# Editing a minibinder against a Serinibacter salmoneus helix-turn-helix protein

Target sequence: MVAMATEMESAVAQPGALRIVREARARYVRRALDDLDFYRFVQSSTRSGQITQAEVARELRITQGGLSKGVNKTPAVVEGFSGASPYEIAQRYAAGDIDRTQLVEELTRWKYPPRPLTDGPYDDLLFLPEGSFEDVGQAFDEGLIDMETYDEIAEKHVVVTLGEDTASLSRNARSA

Starting minibinder: QFYSFILYYLESREARKEFFKEKGLSPEEQREFMRFLRRFFRRGGEAFPLSLEELYKRFLKEQQ

Backbone model:
Amino acid sequence: MVAMATEMESAVAQPGALRIVREARARYVRRALDDLDFYRFVQSSTRSGQITQAEVARELRITQGGLSKGVNKTPAVVEGFSGASPYEIAQRYAAGDIDRTQLVEELTRWKYPPRPLTDGPYDDLLFLPEGSFEDVGQAFDEGLIDMETYDEIAEKHVVVTLGEDTASLSRNARSA
Amino acid sequence: QFYSFILYYLESREARKEFFKEKGLSPEEQREFMRFLRRFFRRGGEAFPLSLEELYKRFLKEQQ
């Protein structure tokens, strides 16, 4: 007890330290998003034909191979959304690019892939569902969204999923 | 099984908030416990239903 409380107090107990951690997180997330934005800009700009990736690399004094690799690894933003994945959308929120209302709306509307019945090991997928909604849990774990926001998204996700097949789960979730 | 965790999570929402207040958990401790819960139920979890107190004791054991 005392050792645990002391460790938590020394980590983020001070108001100034908490503020620094929040700002550091926002800056760290923004760095990651700036990378995505850069490669997407290069991809779209070179598609017009006005300049090649090789010419961009030369002007920036970076290697063409490195630039091309970054462009090829960068997923496209999904039409109608603020990112290429639920995790990126949460990053956009954490960095201040979208507000909470937009975050919740987009993550509720997102088409999470159906969970496949794998041909692989039985215990890895059938009992512990995994998918892009786990990315929302990851965003919560990393401090990109708070618990109230996670709770709201999770509740709406269950309602949308159950509205497609099962009213009984919705009734149980609301019985008080 | 996916619905088992979500149902547990949503149905225990108010109890969970009261539990966190009773234990005096910081936001970071709450995040770590929730991460443990998702991991625990992802692995199929032992028995259903376990109380929040029992799950918390397992969480503390894992933290050492």

The site is largely helical, mixing the target's acidic Glu134, Asp141, Asp151 and Glu155 with its nonpolar Phe140, Met147 and Val158. The binder's first helix lies along target residues 147 to 158, and its second along 134 to 141. All structures and outcomes here are computed predictions, not laboratory measurements. Each round edits the binder, starting from the running best.

## Round 1: Phe20Trp+Arg31Leu+Arg42His

Phe20 rests on target Met147. Arg31 packs against target Phe140 and hydrogen-bonds to the backbone there and at Ile145, while Arg42 touches target Leu128 and forms a salt bridge with Glu134.

The calculation disfavors the variant, and the starting design stays. No reliable binding pose emerges. Losing the arginines' polar contacts may contribute, but the edits cannot be separated.

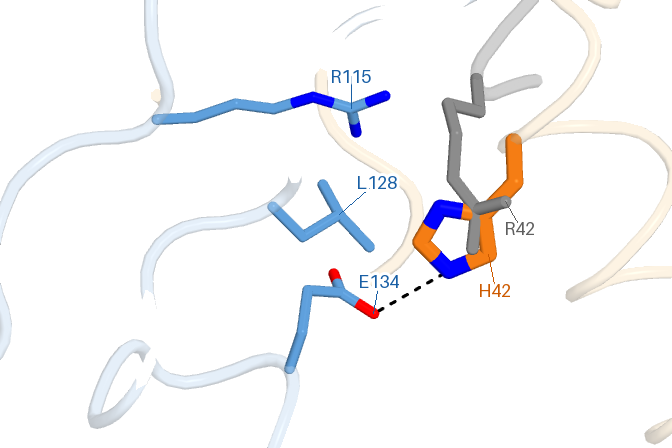
Arg42His near target Arg115, Leu128 and Glu134, with the old side chain gray, the new one orange and target residues blue. Throughout, dashed lines are the polar contacts of just the one model drawn; the text goes by what most predictions agree on, which may be fewer bonds.

## Round 2: Ile6Val+Arg31His

Ile6, in the first helix, sits against target Val158. Arg31, in the second, engages target Phe140 and Ile145.

This pair is expected to give a stronger binder and becomes the running best. The binder shifts, bringing Val6 onto target Phe133. His31 keeps the packing and backbone hydrogen bond at target Phe140, which suggests that a compact polar ring can do arginine's job here. Either edit could explain the gain.

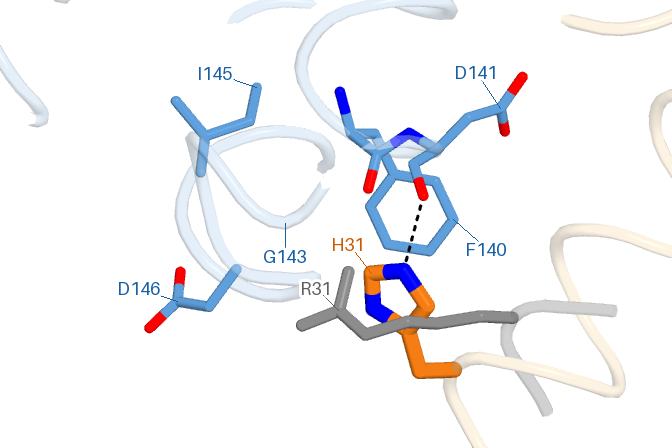
Arg31His beside target Phe140, Asp141 and Ile145.

## Round 3: Gln1Ser+Arg35Val+Arg42Lys

Gln1 has no lasting partner. In the second helix, Arg35 lies against target Asp141 and Arg42 pairs with target Glu134.

The calculation sees little difference, so the running best stands. Val35 still packs on Asp141 and Lys42 retains the salt bridge, which probably explains the tolerance.

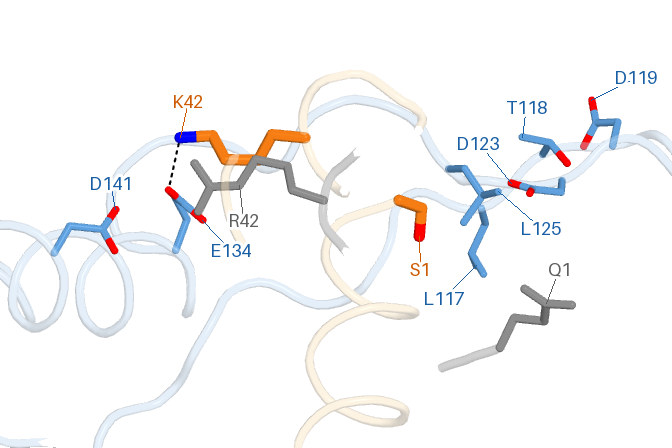
Arg42Lys and Gln1Ser, with target residues including Asp123, Glu134 and Asp141.

## Round 4: Arg13Tyr+Ser26Ile+Arg43Tyr

Arg13, in the first helix, forms a salt bridge with target Glu155. Ser26, in a loop, and Arg43, in the second helix, lack steady partners.

A much weaker binder is expected, and the edits are dropped. Tyr13 leans on target Asp151 but cannot replace the charge pairing, and the other new residues stay unengaged. Removing positive charge opposite an acidic surface is a plausible cause.

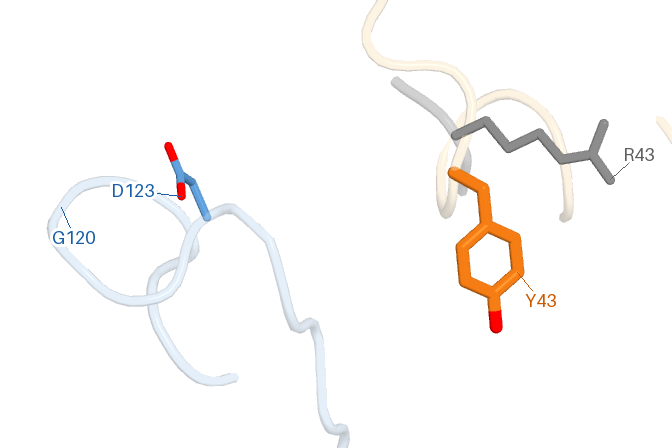
Arg43Tyr near target Gly120 and Asp123.

## Round 5: Ser4Met+Arg42Gly

Ser4, in the N-terminal loop, makes no consistent contact, while Arg42 pairs with target Glu134.

The pair is disfavored by the calculation and set aside. Neither new residue engages the target. Glycine removes the salt bridge and tends to destabilize helices, either of which could matter.

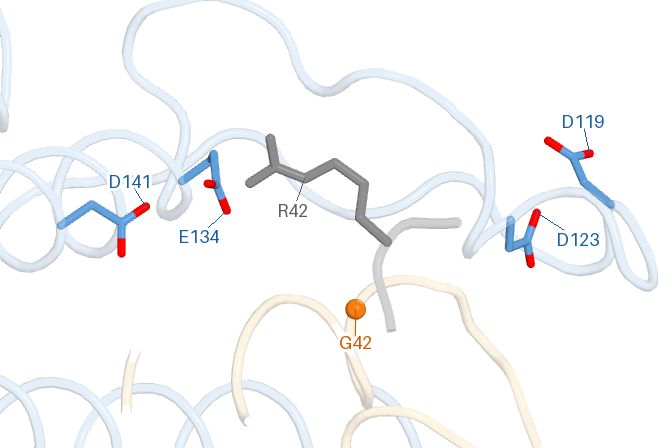
Arg42Gly with target Asp119, Asp123, Glu134 and Asp141.

## Round 6: Gln1Thr+Phe2Thr+Glu32Leu

Gln1 and Phe2 at the N-terminus, and Glu32 in the second helix, have no regular contact with the target.

Predicted binding is about the same, and nothing is carried forward. Thr1 only brushes target Asp123, Thr2 grazes target Arg115, and Leu32 finds no partner, apparently too little to matter.

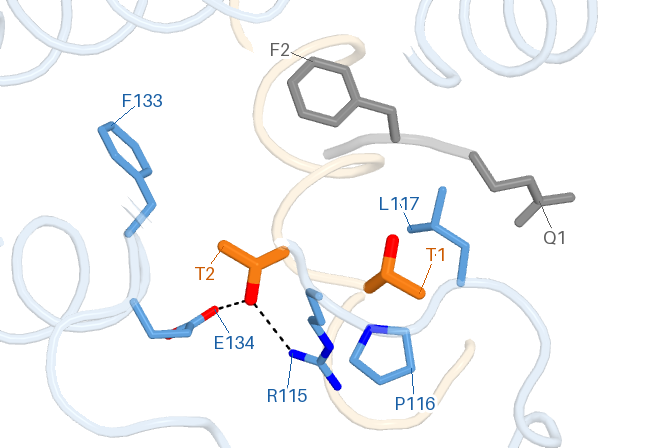
Gln1Thr and Phe2Thr near target Arg115, Phe133 and Glu134, with the old binder overlaid on the new pose.

## Round 7: Ser4His+Ser26Phe+Phe59Val

The loop serines and Phe59, in the third helix, all lack stable target contacts.

The calculation strongly disfavors this set, which is discarded. The complex has no dependable pose, and the earlier contacts do not explain why. Shrinking Phe59 might disturb the binder's own fold.

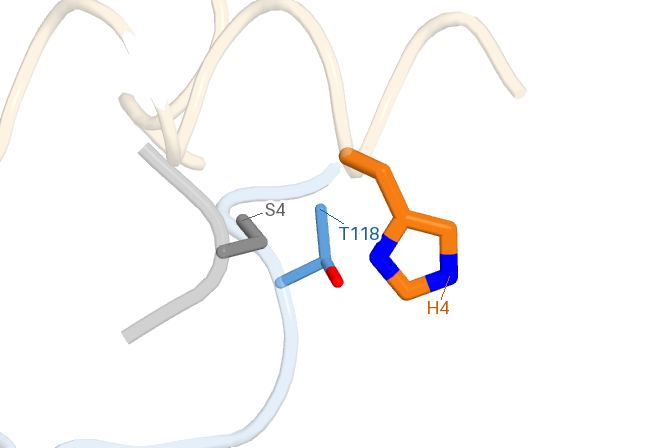
Ser4His near target Thr118, with the variant overlaid on the earlier design's pose.

## Round 8: Arg42Lys+Gln63Arg

Arg42 pairs with target Glu134, and Gln63, in the third helix, skims target Thr6 and Met8.

The prediction is essentially unchanged, leaving the running best in place. Arg63 has no steady partner, while Lys42 again keeps the salt bridge. Positive charge seems to matter more at 42 than which residue supplies it.

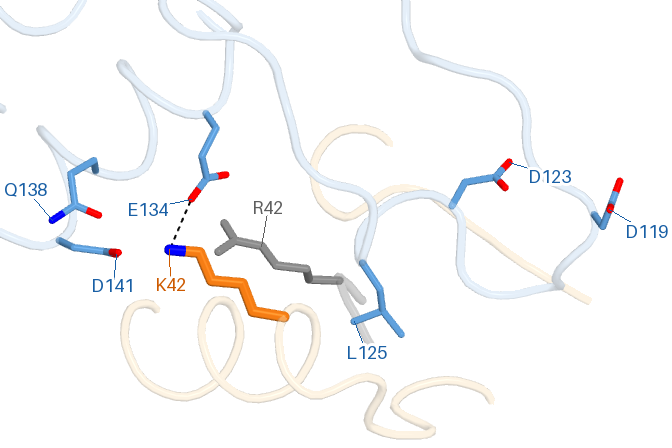
Arg42Lys with target residues including Glu134, Gln138 and Asp141.

## Round 9: Tyr3Leu+Val6Trp

Tyr3, in the N-terminal loop, is unengaged, and Val6 rests on target Phe133.

The calculation rates this about level, and the edits are not kept. Leu3 stays free, while Trp6 spreads across target Phe133, Ala154 and Val158. Binder Leu10 meanwhile loses target Ala154, so the larger ring may simply trade contacts with its neighbor.

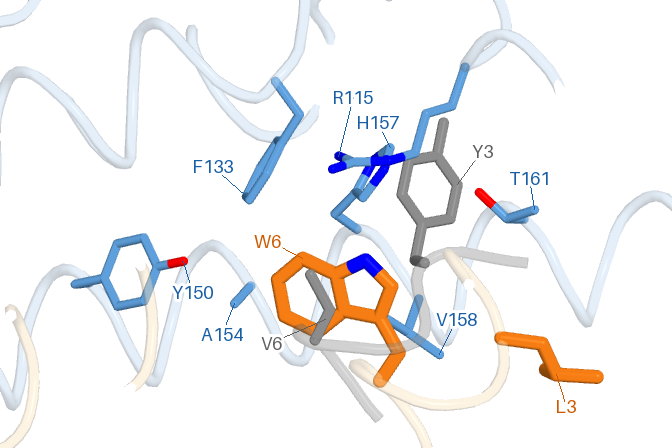
Val6Trp and Tyr3Leu with target residues including Phe133, Ala154 and Val158.

## Round 10: Gly44Asn+Gly45Asp+Lys57Glu

The glycines, in the loop after the second helix, and Lys57, in the third helix, make no sustained target contact.

The calculation favors the variant, making it the running best. Asn44 lightly touches target Tyr122, Asp45 grazes target Pro121 and Tyr122, and Glu57 remains free. In the shifted pose, binder Phe48 gains a backbone hydrogen bond to Tyr122. Replacing flexible glycines may settle the loop, though no edit is tested alone.

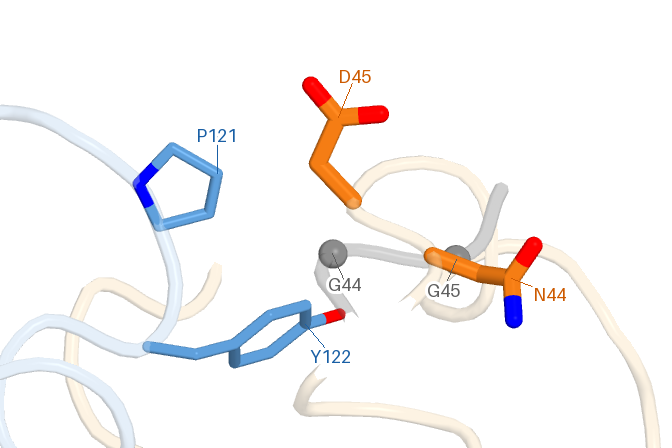
Gly44Asn and Gly45Asp beside target Pro121 and Tyr122, with the old binder overlaid on the new pose.

## Round 11: Phe41Val+Asn44Val

Phe41, in the second helix, now packs against target Tyr122, which Asn44 also brushes.

The variant is expected to bind much more weakly and is dropped. Val41 loses Tyr122, and Val44 only grazes target Asp123. The binder's N-terminus also leaves target Asp124 and Leu125. Lost aromatic packing, or a branched residue ill suited to the loop, could be responsible.

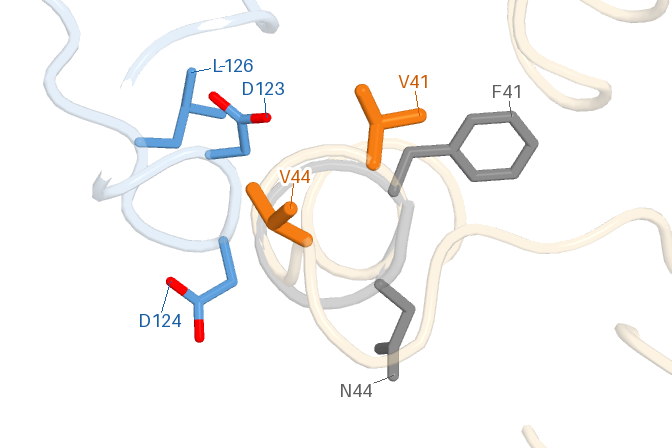
Phe41Val and Asn44Val near target Asp123, Asp124 and Leu126, with the old binder overlaid on the new pose.

## Round 12: Phe2Asn+Glu32His

Neither Phe2 nor Glu32 has a steady target partner.

The calculation heavily disfavors the pair, so the running best holds. Asn2 reaches target Glu134, His32 stays free, and the N-terminus again releases target Asp124 and Leu125. Both positions tolerated other residues in round 6, and the contacts offer no clear explanation.

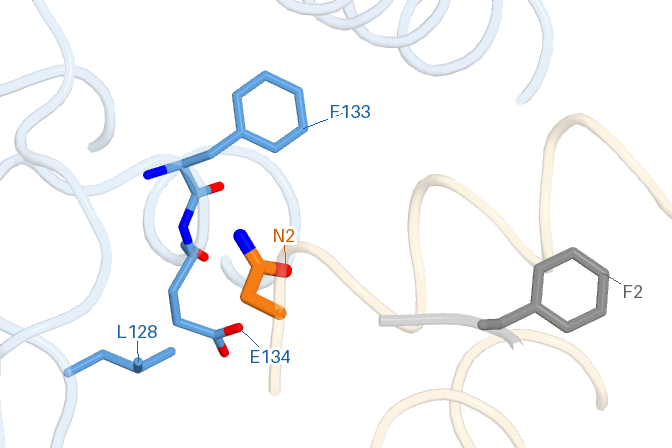
Phe2Asn near target Leu128, Phe133 and Glu134, with the old binder overlaid on the new pose.

## Round 13: Phe20Leu+Asn44Val

Phe20, in the first helix, covers target Met147, while Asn44 skims target Tyr122.

A far weaker binder is expected, and neither edit is kept. Both contacts disappear. Leucine may be too small to reach Met147, but Asn44Val is shared with round 11, making it an equally plausible cause.

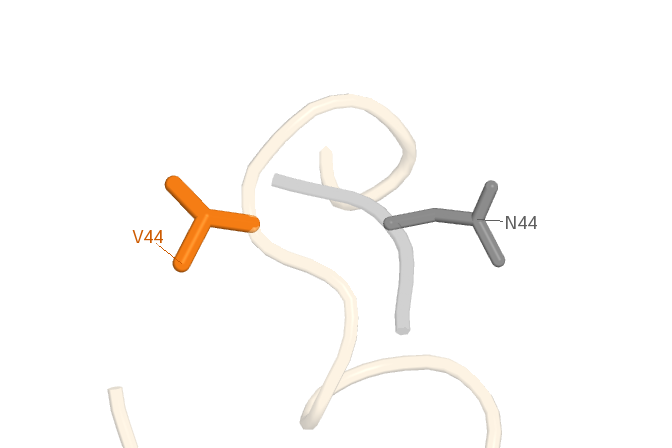
Asn44Val, with the old binder overlaid on the new pose and no target residue near enough to draw.

## Round 14: Leu10Val+Met34Val+Arg35Val

Leu10, in the first helix, packs against target Ala154, Glu155 and Val158. In the second, Met34 lies on target Phe140 and Met147, and Arg35 packs on target Asp141 and hydrogen-bonds to its backbone.

The calculation strongly favors this set, which becomes the running best. The valines keep the same packing partners. Arg35's hydrogen bond goes, but binder His31 gains one to the Asp141 backbone. Shorter side chains may let the helices seat more closely, although Arg35Val brought no evident gain in round 3's combination. The contacts with target Asp124 and Leu125 vanish here too, so they appear dispensable.

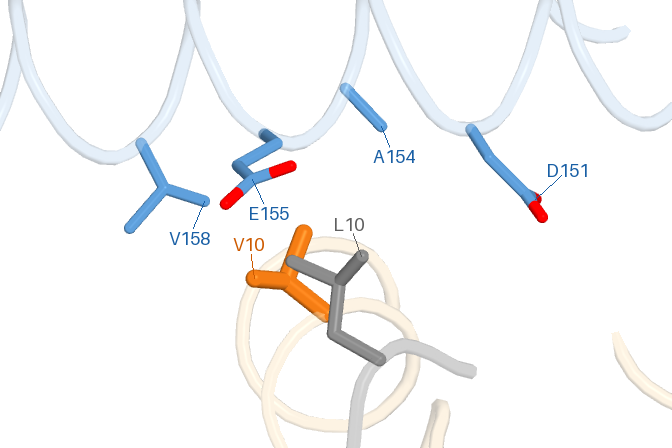
Leu10Val with target Asp151, Ala154, Glu155 and Val158.

## Round 15: Gln1Ser+Arg13Lys

Gln1 is unengaged, while Arg13 forms salt bridges with target Asp151 and Glu155.

Expected binding hardly changes, and the running best is retained. Ser1 stays free and Lys13 pairs only with Glu155. Set beside round 4's tyrosine, this suggests that keeping the positive charge suffices.

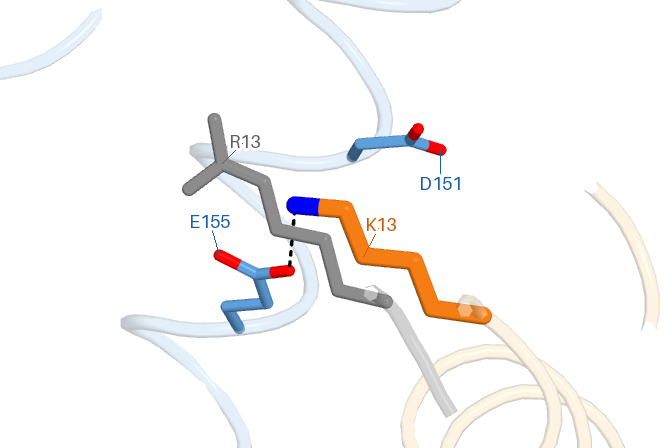
Arg13Lys with target Asp151 and Glu155.

## Round 16: Leu7Phe+Arg38His

Leu7, in the first helix, grazes target Val158. Arg38, in the second, forms salt bridges with target Glu134 and Asp141 and lies over Gly137, hydrogen-bonding to its backbone.

The pair is strongly disfavored by the calculation and discarded. Phe7 packs on target Val158, Thr161 and Leu162. His38 stays over Gly137 and hydrogen-bonds to target Asp141 and Tyr150, but the salt bridges are gone, as is binder Arg13's link to target Asp151. Short, mostly neutral histidine probably cannot replace arginine here, though Phe7's bulk may contribute.

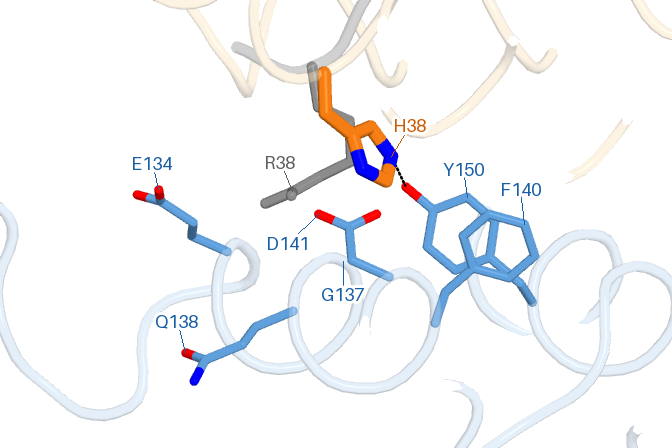
Arg38His with target residues including Glu134, Gly137, Asp141 and Tyr150.

## The resulting design

The overall best is round 14's design, carrying Ile6Val+Leu10Val+Arg31His+Met34Val+Arg35Val+Gly44Asn+Gly45Asp+Lys57Glu. It has a confidently modelled interface and is expected to bind much more strongly than the start.

Final sequence: QFYSFVLYYVESREARKEFFKEKGLSPEEQHEFVVFLRRFFRRNDEAFPLSLEELYERFLKEQQ

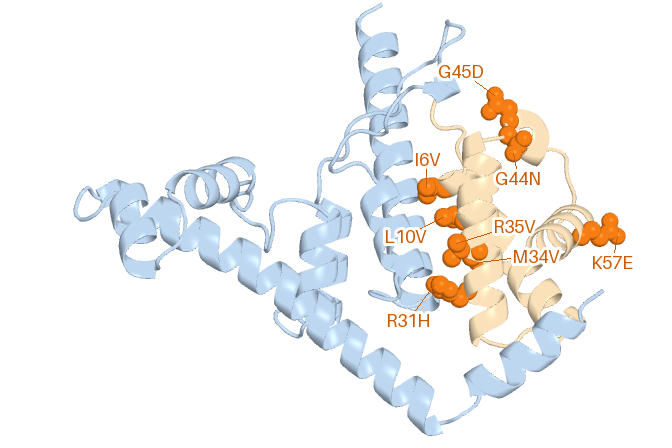
The whole final complex, with the target pale blue, the binder pale orange and side chains that differ from the start as orange spheres.

## What this target wants

The predictions favor positive charges facing the target's acids: binder Arg13 at Asp151 and Glu155, Arg38 between Glu134 and Asp141, and Arg42 at Glu134. Lysine appears acceptable at 13 and 42. Binder Lys17 and Tyr9, never edited, also engage target Asp151.

Among these charges, the predictions favor compact nonpolar residues: binder Val6 on target Phe133 and Ala154, Val10 on Ala154, Glu155 and Val158, Val34 on Phe140 and Met147, and Val35 on Asp141. Binder His31 supplies packing and backbone hydrogen bonds at target Phe140 and Asp141, and the Asn44 and Asp45 loop belongs to a favored set.

The calculations argue against removing charge at binder positions 13, 38 or 42, replacing Phe20, or placing valine at 44. Extra bulk at 6 or 7 adds contacts without a predicted gain. Because every edit comes in combination, these position-level preferences remain inferences.